# Minibinder edits against Streptococcus 8-oxo-dGTP diphosphatase

Target, 8-oxo-dGTP diphosphatase from Streptococcus: MSKNHFKLYAAVFPIIQDQNGNILLHRRQNTGYMDGFWDLAGTGHIDPNETATEALIRECQEELGIEIQAEALELIHTVHRTGQEDDFPYIYLYFKVSDFNGKPQIMEEKKNAELVWFAPDHLPDLMIEDRKIAILKALAGTIYQEWRT

Starting minibinder: HELTEEEKEDIAIWEAFLDELAEAGKGAPPEVFEKVRAIQIENFEDFKAHALYGKDPDLPFDPFEGHKTTRGLRAQLEEILRQMRRLAQQ

Predicted complex (target, then binder):
Amino acid sequence: MSKNHFKLYAAVFPIIQDQNGNILLHRRQNTGYMDGFWDLAGTGHIDPNETATEALIRECQEELGIEIQAEALELIHTVHRTGQEDDFPYIYLYFKVSDFNGKPQIMEEKKNAELVWFAPDHLPDLMIEDRKIAILKALAGTIYQEWRT
Amino acid sequence: HELTEEEKEDIAIWEAFLDELAEAGKGAPPEVFEKVRAIQIENFEDFKAHALYGKDPDLPFDPFEGHKTTRGLRAQLEEILRQMRRLAQQ
Repeated sequence: MSKNHFKLYAAVFPIIQDQNGNILLHRRQNTGYMDGFWDLAGTGHIDPNETATEALIRECQEELGIEIQAEALELIHTVHRTGQEDDFPYIYLYFKVSDFNGKPQIMEEKKNAELVWFAPDHLPDLMIEDRKIAILKALAGTIYQEWRT
Repeated sequence: HELTEEEKEDIAIWEAFLDELAEAGKGAPPEVFEKVRAIQIENFEDFKAHALYGKDPDLPFDPFEGHKTTRGLRAQLEEILRQMRRLAQQ
């Protein structure tokens, strides 16, 4: 009889910066999760039979139309997010993106209202809070945190 | 279409949330509060349209896709309230 272990979701979050250190964000719409709020662009779940870097590269191509080589990715921050309900436990993997080809643009206008660069010290008020905290900690050199909701 | 018990519960959760959002937003910057409120009213109307009239294949969004359960809906709406209350305390 096989054991039933607790399961959680895994998602990848690209921190894409321009030459001035501004971070690429998008405003969510019509996704069913935190619509109207700012989030990192190019985020998504890791699919079956996919590594974290493969998922990130796929999501960035699909959402932003940019190409990223695996060598341009560095895992810089991890969040273990646990909720009071089983529906939302996560491991969040934040990757610094050091290089990419193409110009980021909204590829799914139905799900992305705006795509804007923000200075890290002026991140928007209506940003998903755990993303804002994670970005600031990651850029300050913190490699791990736990978030209980 | 006759509402299921789950749909009735979800509608009640939405209605209570919008009332709580109005109260939570009293201390927040008005521009931020009104933007969030308008978005959540629109999301509730989309939820009702899908729940009461079936899926419309021309809609760009299925409001149930990110909320697989009543618990998931409640958790998301509570997160929005928490963030609004925090902004109201600044």

All structures and outcomes here were computed, and none was confirmed by experiment.

## Q76L

Q76L scored about level with the starting design, which remained the reference. In binder helix 4, Q76 lay against target Y33 and M34 and hydrogen-bonded to the M34 backbone. Leucine, similar in size but nonpolar, kept the packing without the bond. The pose shifted, bringing binder F64 against target H45 and breaking the hydrogen bond between binder T69 and target D87.

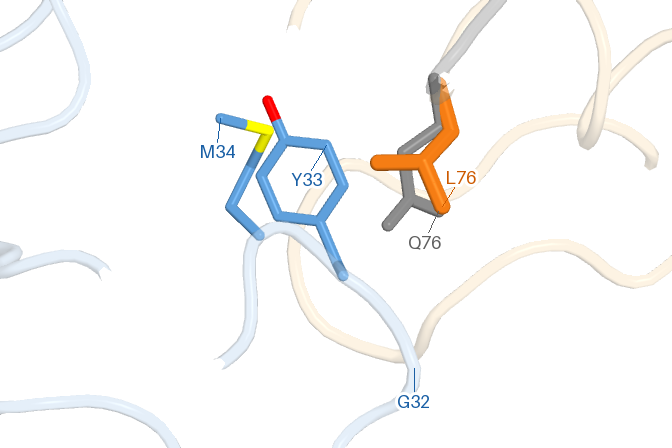
Q76L beside target G32, Y33 and M34, with the old side chain in gray, the new one in orange and target residues in blue. Throughout, dashed lines are the polar contacts of just the one model drawn; the text follows the consensus of the predictions, so the two can differ.

## T69V

T69V scored far below the reference. T69, in the binder loop before helix 4, had hydrogen-bonded to target D87. Valine has nearly the same shape but no hydroxyl, and the design could not be placed reliably on the target. Since Q76L had lost that bond at no net cost, threonine may also have supported the loop's own shape.

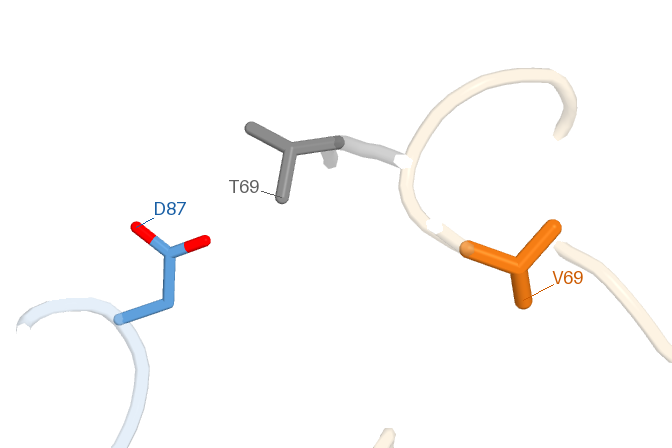
T69V laid onto the earlier pose, near target D87.

## G66H

G66H made no appreciable difference. G66, in binder helix 3, only grazed target G32, whereas histidine reached the ring of target Y33. Binder R71 gained a salt bridge to target D86, but T69 lost its bond to target D87, so gains and losses may have cancelled.

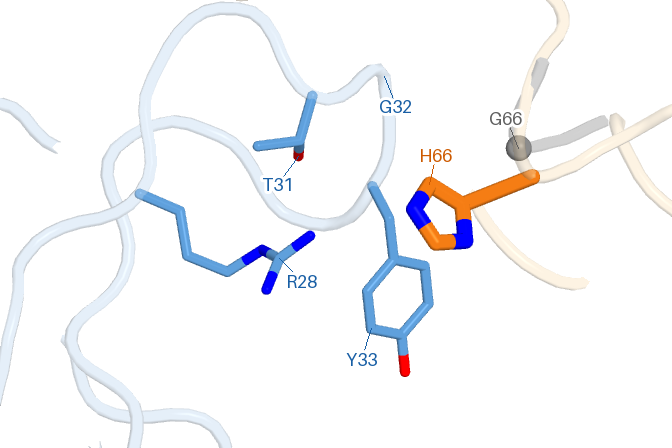
G66H near target R28, T31, G32 and Y33.

## I80V/L87P

I80V/L87P was expected to hurt. In binder helix 4, I80 had rested on target M34 and F37, and L87 on target D125. The new design had no dependable pose. Valine offers less hydrophobic surface and proline interrupts a helix's backbone hydrogen bonding, so either edit could have contributed.

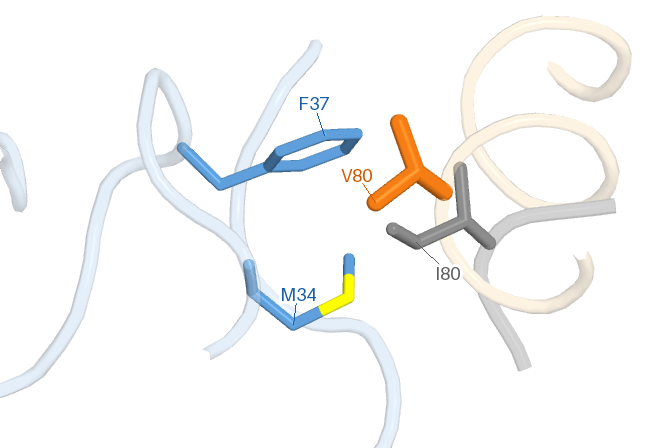
I80V with target M34 and F37.

## Q83K

Q83K scored on a par with the reference. Q83, in binder helix 4, only brushed target M34, F37 and M127 through E129. Lysine lay against F37, hydrogen-bonded to the backbone of target D125 and formed a salt bridge with E129. Meanwhile binder R71 lost its salt bridge to target E85, which may have offset the gain.

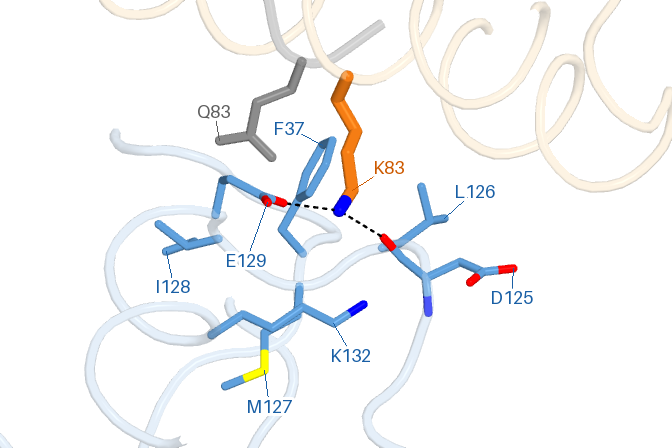
Q83K among target F37, D125 through E129, and K132.

## N43R

N43R left the outcome essentially unchanged. N43, in binder helix 2, was just within reach of target D35, and the longer arginine packed and formed a salt bridge there. The charges were complementary, but such pairs compete with water and may add little.

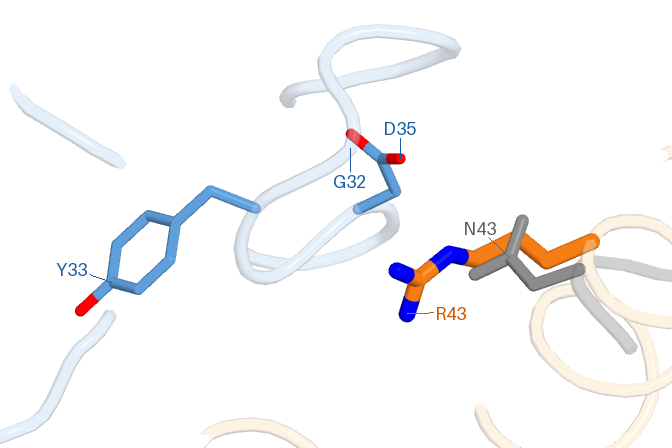
N43R near target G32, Y33 and D35.

## G66A/E79Q

G66A/E79Q scored above the reference and replaced it. In binder helix 4, E79 had packed against target M34 while holding its negative charge close to target E129. Glutamine kept the packing without the like charge, and binder Q83 gained a hydrogen bond to the E129 backbone. A66 only skimmed target Y33, though alanine generally steadies a helix better than glycine. Relief of repulsion was a plausible explanation, but neither edit was tested alone.

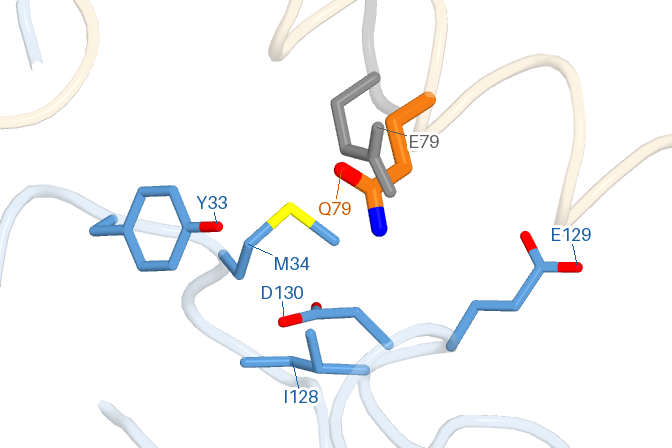
E79Q beside target Y33, M34 and I128 through D130.

## Q83A

Q83A was expected to help and was carried forward. In the reference, Q83 contacted target F37 and E129 and hydrogen-bonded to the backbone of target M127 and E129. Alanine retained only the F37 contact. Binder Q79 now packed against E129 and bonded to its backbone, and binder Q90 bonded to target D125, although binder V32 left target L126. The small side chain may have let helix 4 settle so that its neighbors could supply the polar contacts.

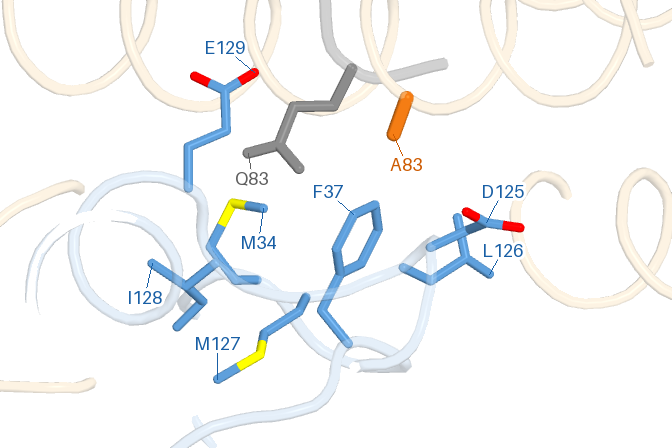
Q83A with target M34, F37 and D125 through E129.

## T69R

T69R scored below the reference. By this stage the binder's loop residue T69 rested against target D86. Arginine might seem suited to that acidic neighborhood, but it found no lasting partner. The pose moved, and binder F61 came away from target G32. Together with T69V, this suggested that the loop needed a side chain both small and polar.

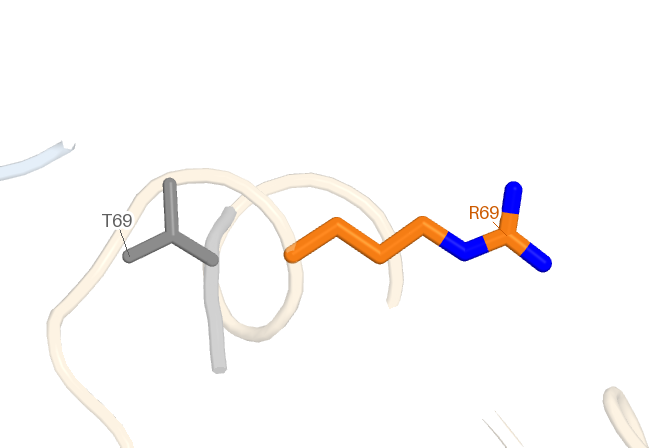
T69R with the old binder laid onto the new pose and no target residue close enough to draw.

## E42R

E42R scored above the reference and took its place. Neither glutamate nor arginine at this position in binder helix 2 made a persistent contact with the target, so the contacts did not explain the gain. Reversing the charge may have suited the acidic target surface at a distance, or affected the binder's own fold.

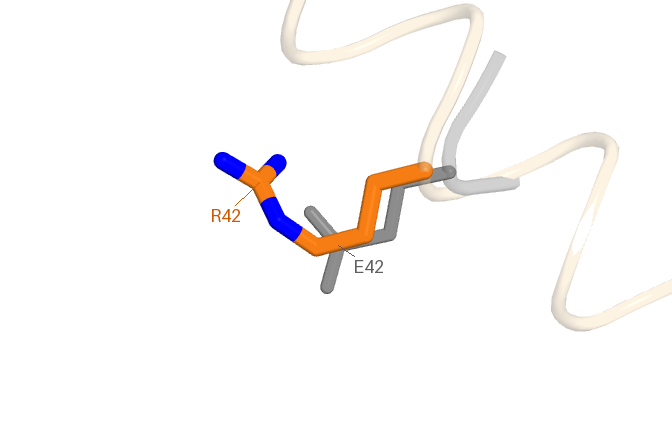
E42R, with no target residue close enough to draw.

## Q76N/A83N

Q76N/A83N was expected to hurt. Both positions lay in binder helix 4. The shorter N76 hydrogen-bonded to the backbone of target G32 and M34 and still touched target Y33, but no longer packed against M34. N83 added M34 to alanine's contact with target F37 and bonded to the backbone of target E129. The pose shifted, and binder Q79 lost its hold on E129. The new bonds apparently did not repay the rearrangement, though the two edits could not be separated.

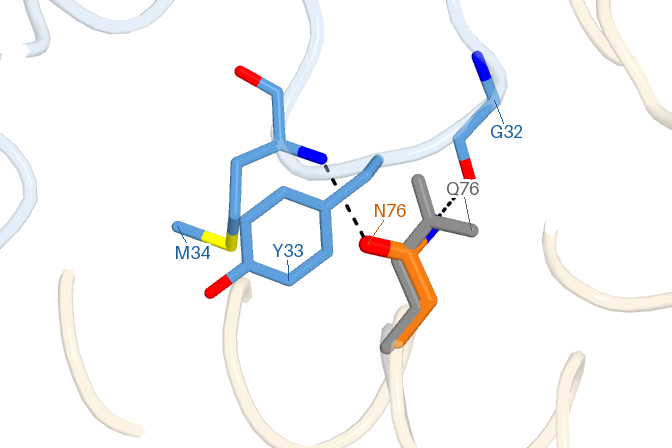
Q76N near target G32, Y33 and M34, with the old binder laid onto the new pose.

## I80Y

I80Y scored far below the reference. Like isoleucine, tyrosine at this helix 4 position packed against target M34 and F37, and it added a hydrogen bond to the backbone of target D35. No lost contact accounted for the drop. The ring may have been too bulky for a hydrophobic patch that fitted a compact branched side chain.

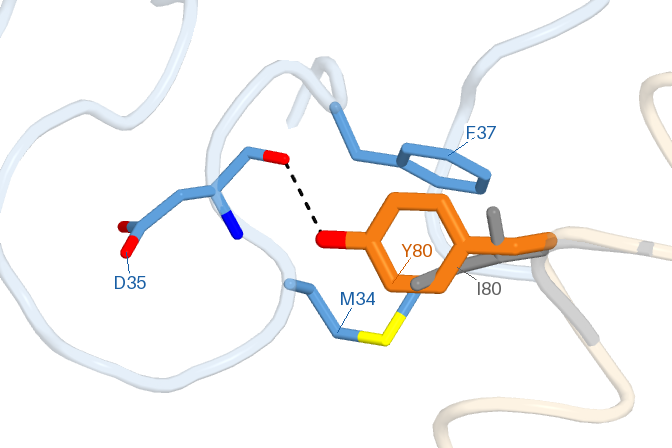
I80Y against target M34, D35 and F37.

## F64R/A75R

F64R/A75R scored much the same as the reference. Position 64, in binder helix 3, had no consistent target contact before or after. In helix 4, A75 had none either, but R75 reached target T149 and formed a salt bridge with target D87. It also approached the positive target R81, so attraction and repulsion may have balanced.

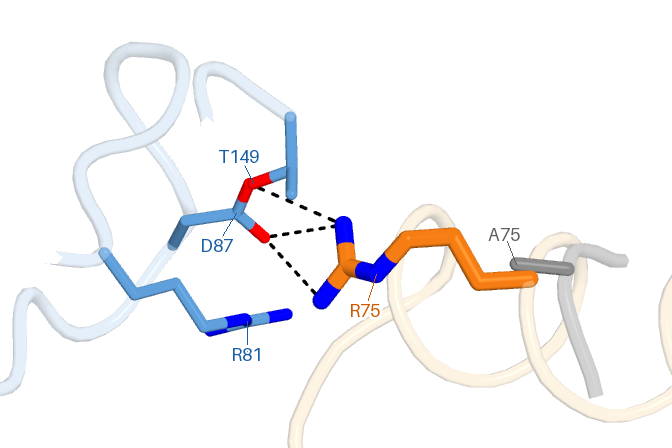
A75R near target R81, D87 and T149.

## K68F/Q76N

K68F/Q76N scored below the reference. The binder's loop residue K68 had lain against target F88, a contact that phenylalanine failed to keep despite its aromatic ring. N76 again gave up packing on target M34 while adding a bond to the backbone of target G32. As in Q76N/A83N, the pose shifted and binder Q79 left target E129. The repetition pointed toward the shared Q76N edit without isolating it.

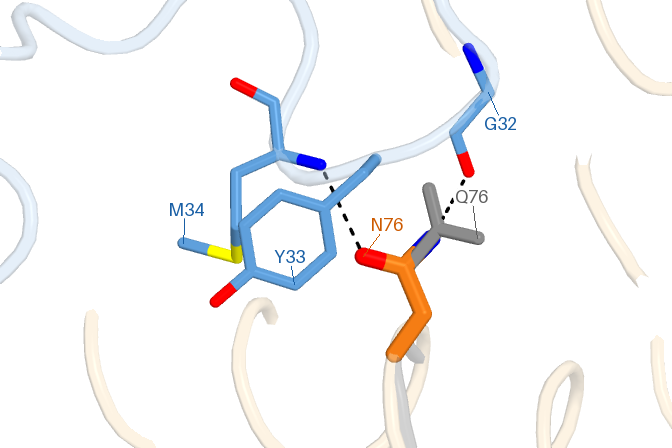
Q76N beside target G32, Y33 and M34, with the old binder laid onto the new pose.

## Q90K

Q90K was expected neither to help nor to hurt. At the binder's C-terminus, glutamine's hydrogen bond to target D125 became a lysine salt bridge. A chain end is often mobile, which may explain why one polar contact served as well as the other.

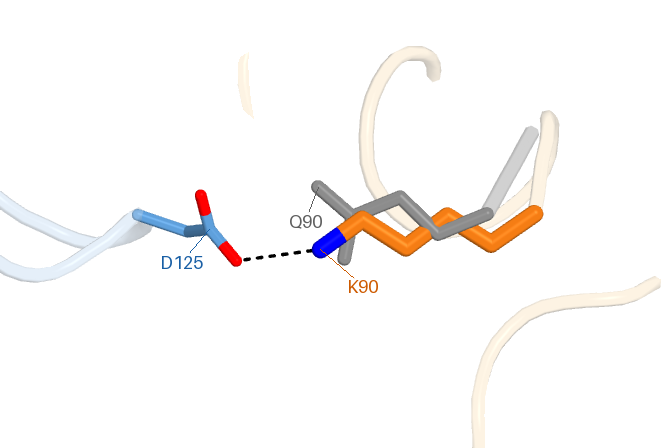
Q90K with target D125.

## I41K

I41K scored about even with the reference. Neither residue at this position in binder helix 2 engaged the target consistently. Added positive charge next door to R42 therefore did not repeat the earlier gain.

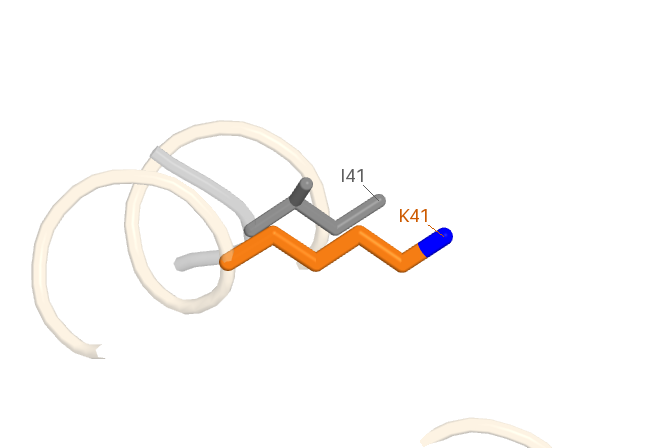
I41K, with no target residue close enough to draw.

## I80V

I80V alone was expected to hurt. Valine still touched target M34 and F37 from binder helix 4, but with one carbon fewer it probably covered them less completely. Valine was thus a possible contributor to the earlier I80V/L87P result. Alongside I80Y, this suggested a narrow size preference.

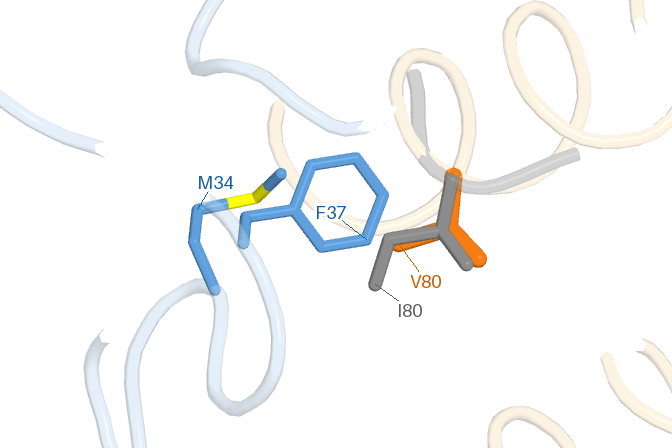
I80V against target M34 and F37.

## Q76Y

Q76Y scored far below the reference. Tyrosine preserved glutamine's packing against target Y33 and M34, and even the hydrogen bond to the M34 backbone. Binder D62 gained a contact with Y33, while binder N43 lost a hydrogen bond to target D35. These modest changes hardly explained so large a drop. Since leucine had been tolerated on the starting design, the ring's bulk was a possible cause.

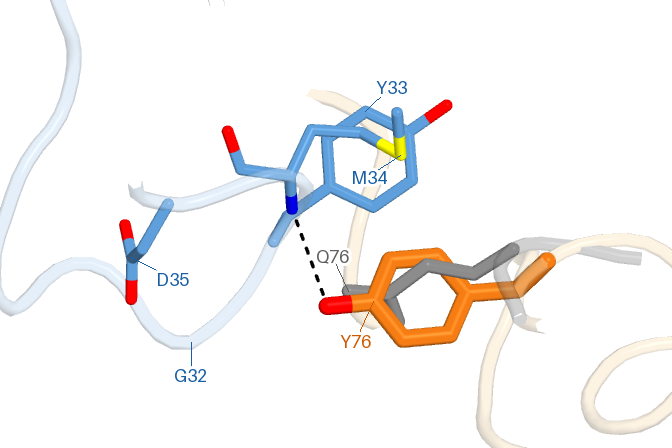
Q76Y near target G32, Y33, M34 and D35.

## E42R/G66A/E79Q/Q83A

The best design carried E42R/G66A/E79Q/Q83A. It scored far above the starting design, and its interface was predicted with confidence.

Final minibinder: HELTEEEKEDIAIWEAFLDELAEAGKGAPPEVFEKVRAIQIRNFEDFKAHALYGKDPDLPFDPFEAHKTTRGLRAQLEQILRAMRRLAQQ

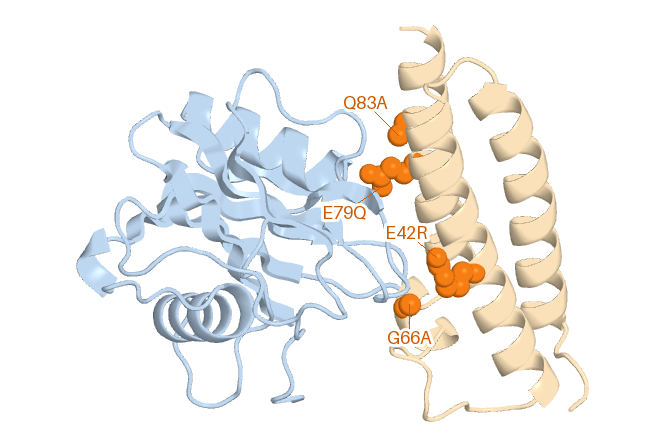
The whole final complex, with the target in pale blue, the binder in pale orange and side chains that differ from the start as orange spheres.

## What the predictions favored

Binder helix 4 carried the core of the modelled interface, across target Y33, M34 and F37. The predictions favored isoleucine at binder position 80 over a smaller or an aromatic residue. Position 76 suited a medium-length side chain that packed against both Y33 and M34, either glutamine or leucine. Alanine was preferred at position 83, beside F37.

Around that core, the target presented acidic side chains. Neutral Q79 lay against target E129, while binder R82 and R86 formed salt bridges with it. Binder L87 covered target D125 and L126, R71 paired with target D86, and N43 bonded to target D35. The predictions also favored keeping threonine at loop position 69 and arginine at position 42, although contacts did not fully explain either preference. A66 was favored only in combination with Q79.

The edits to avoid were tyrosine at 76 or 80, valine at 69 or 80, and arginine at 69. Asparagine at 76, proline at 87, asparagine at 83 and phenylalanine at 68 were suspect, but appeared only in paired edits. Extra salt bridges from positions 43, 75, 83 and 90 brought no predicted gain, so a good fit over M34 and F37 appeared to matter more than additional charge pairs.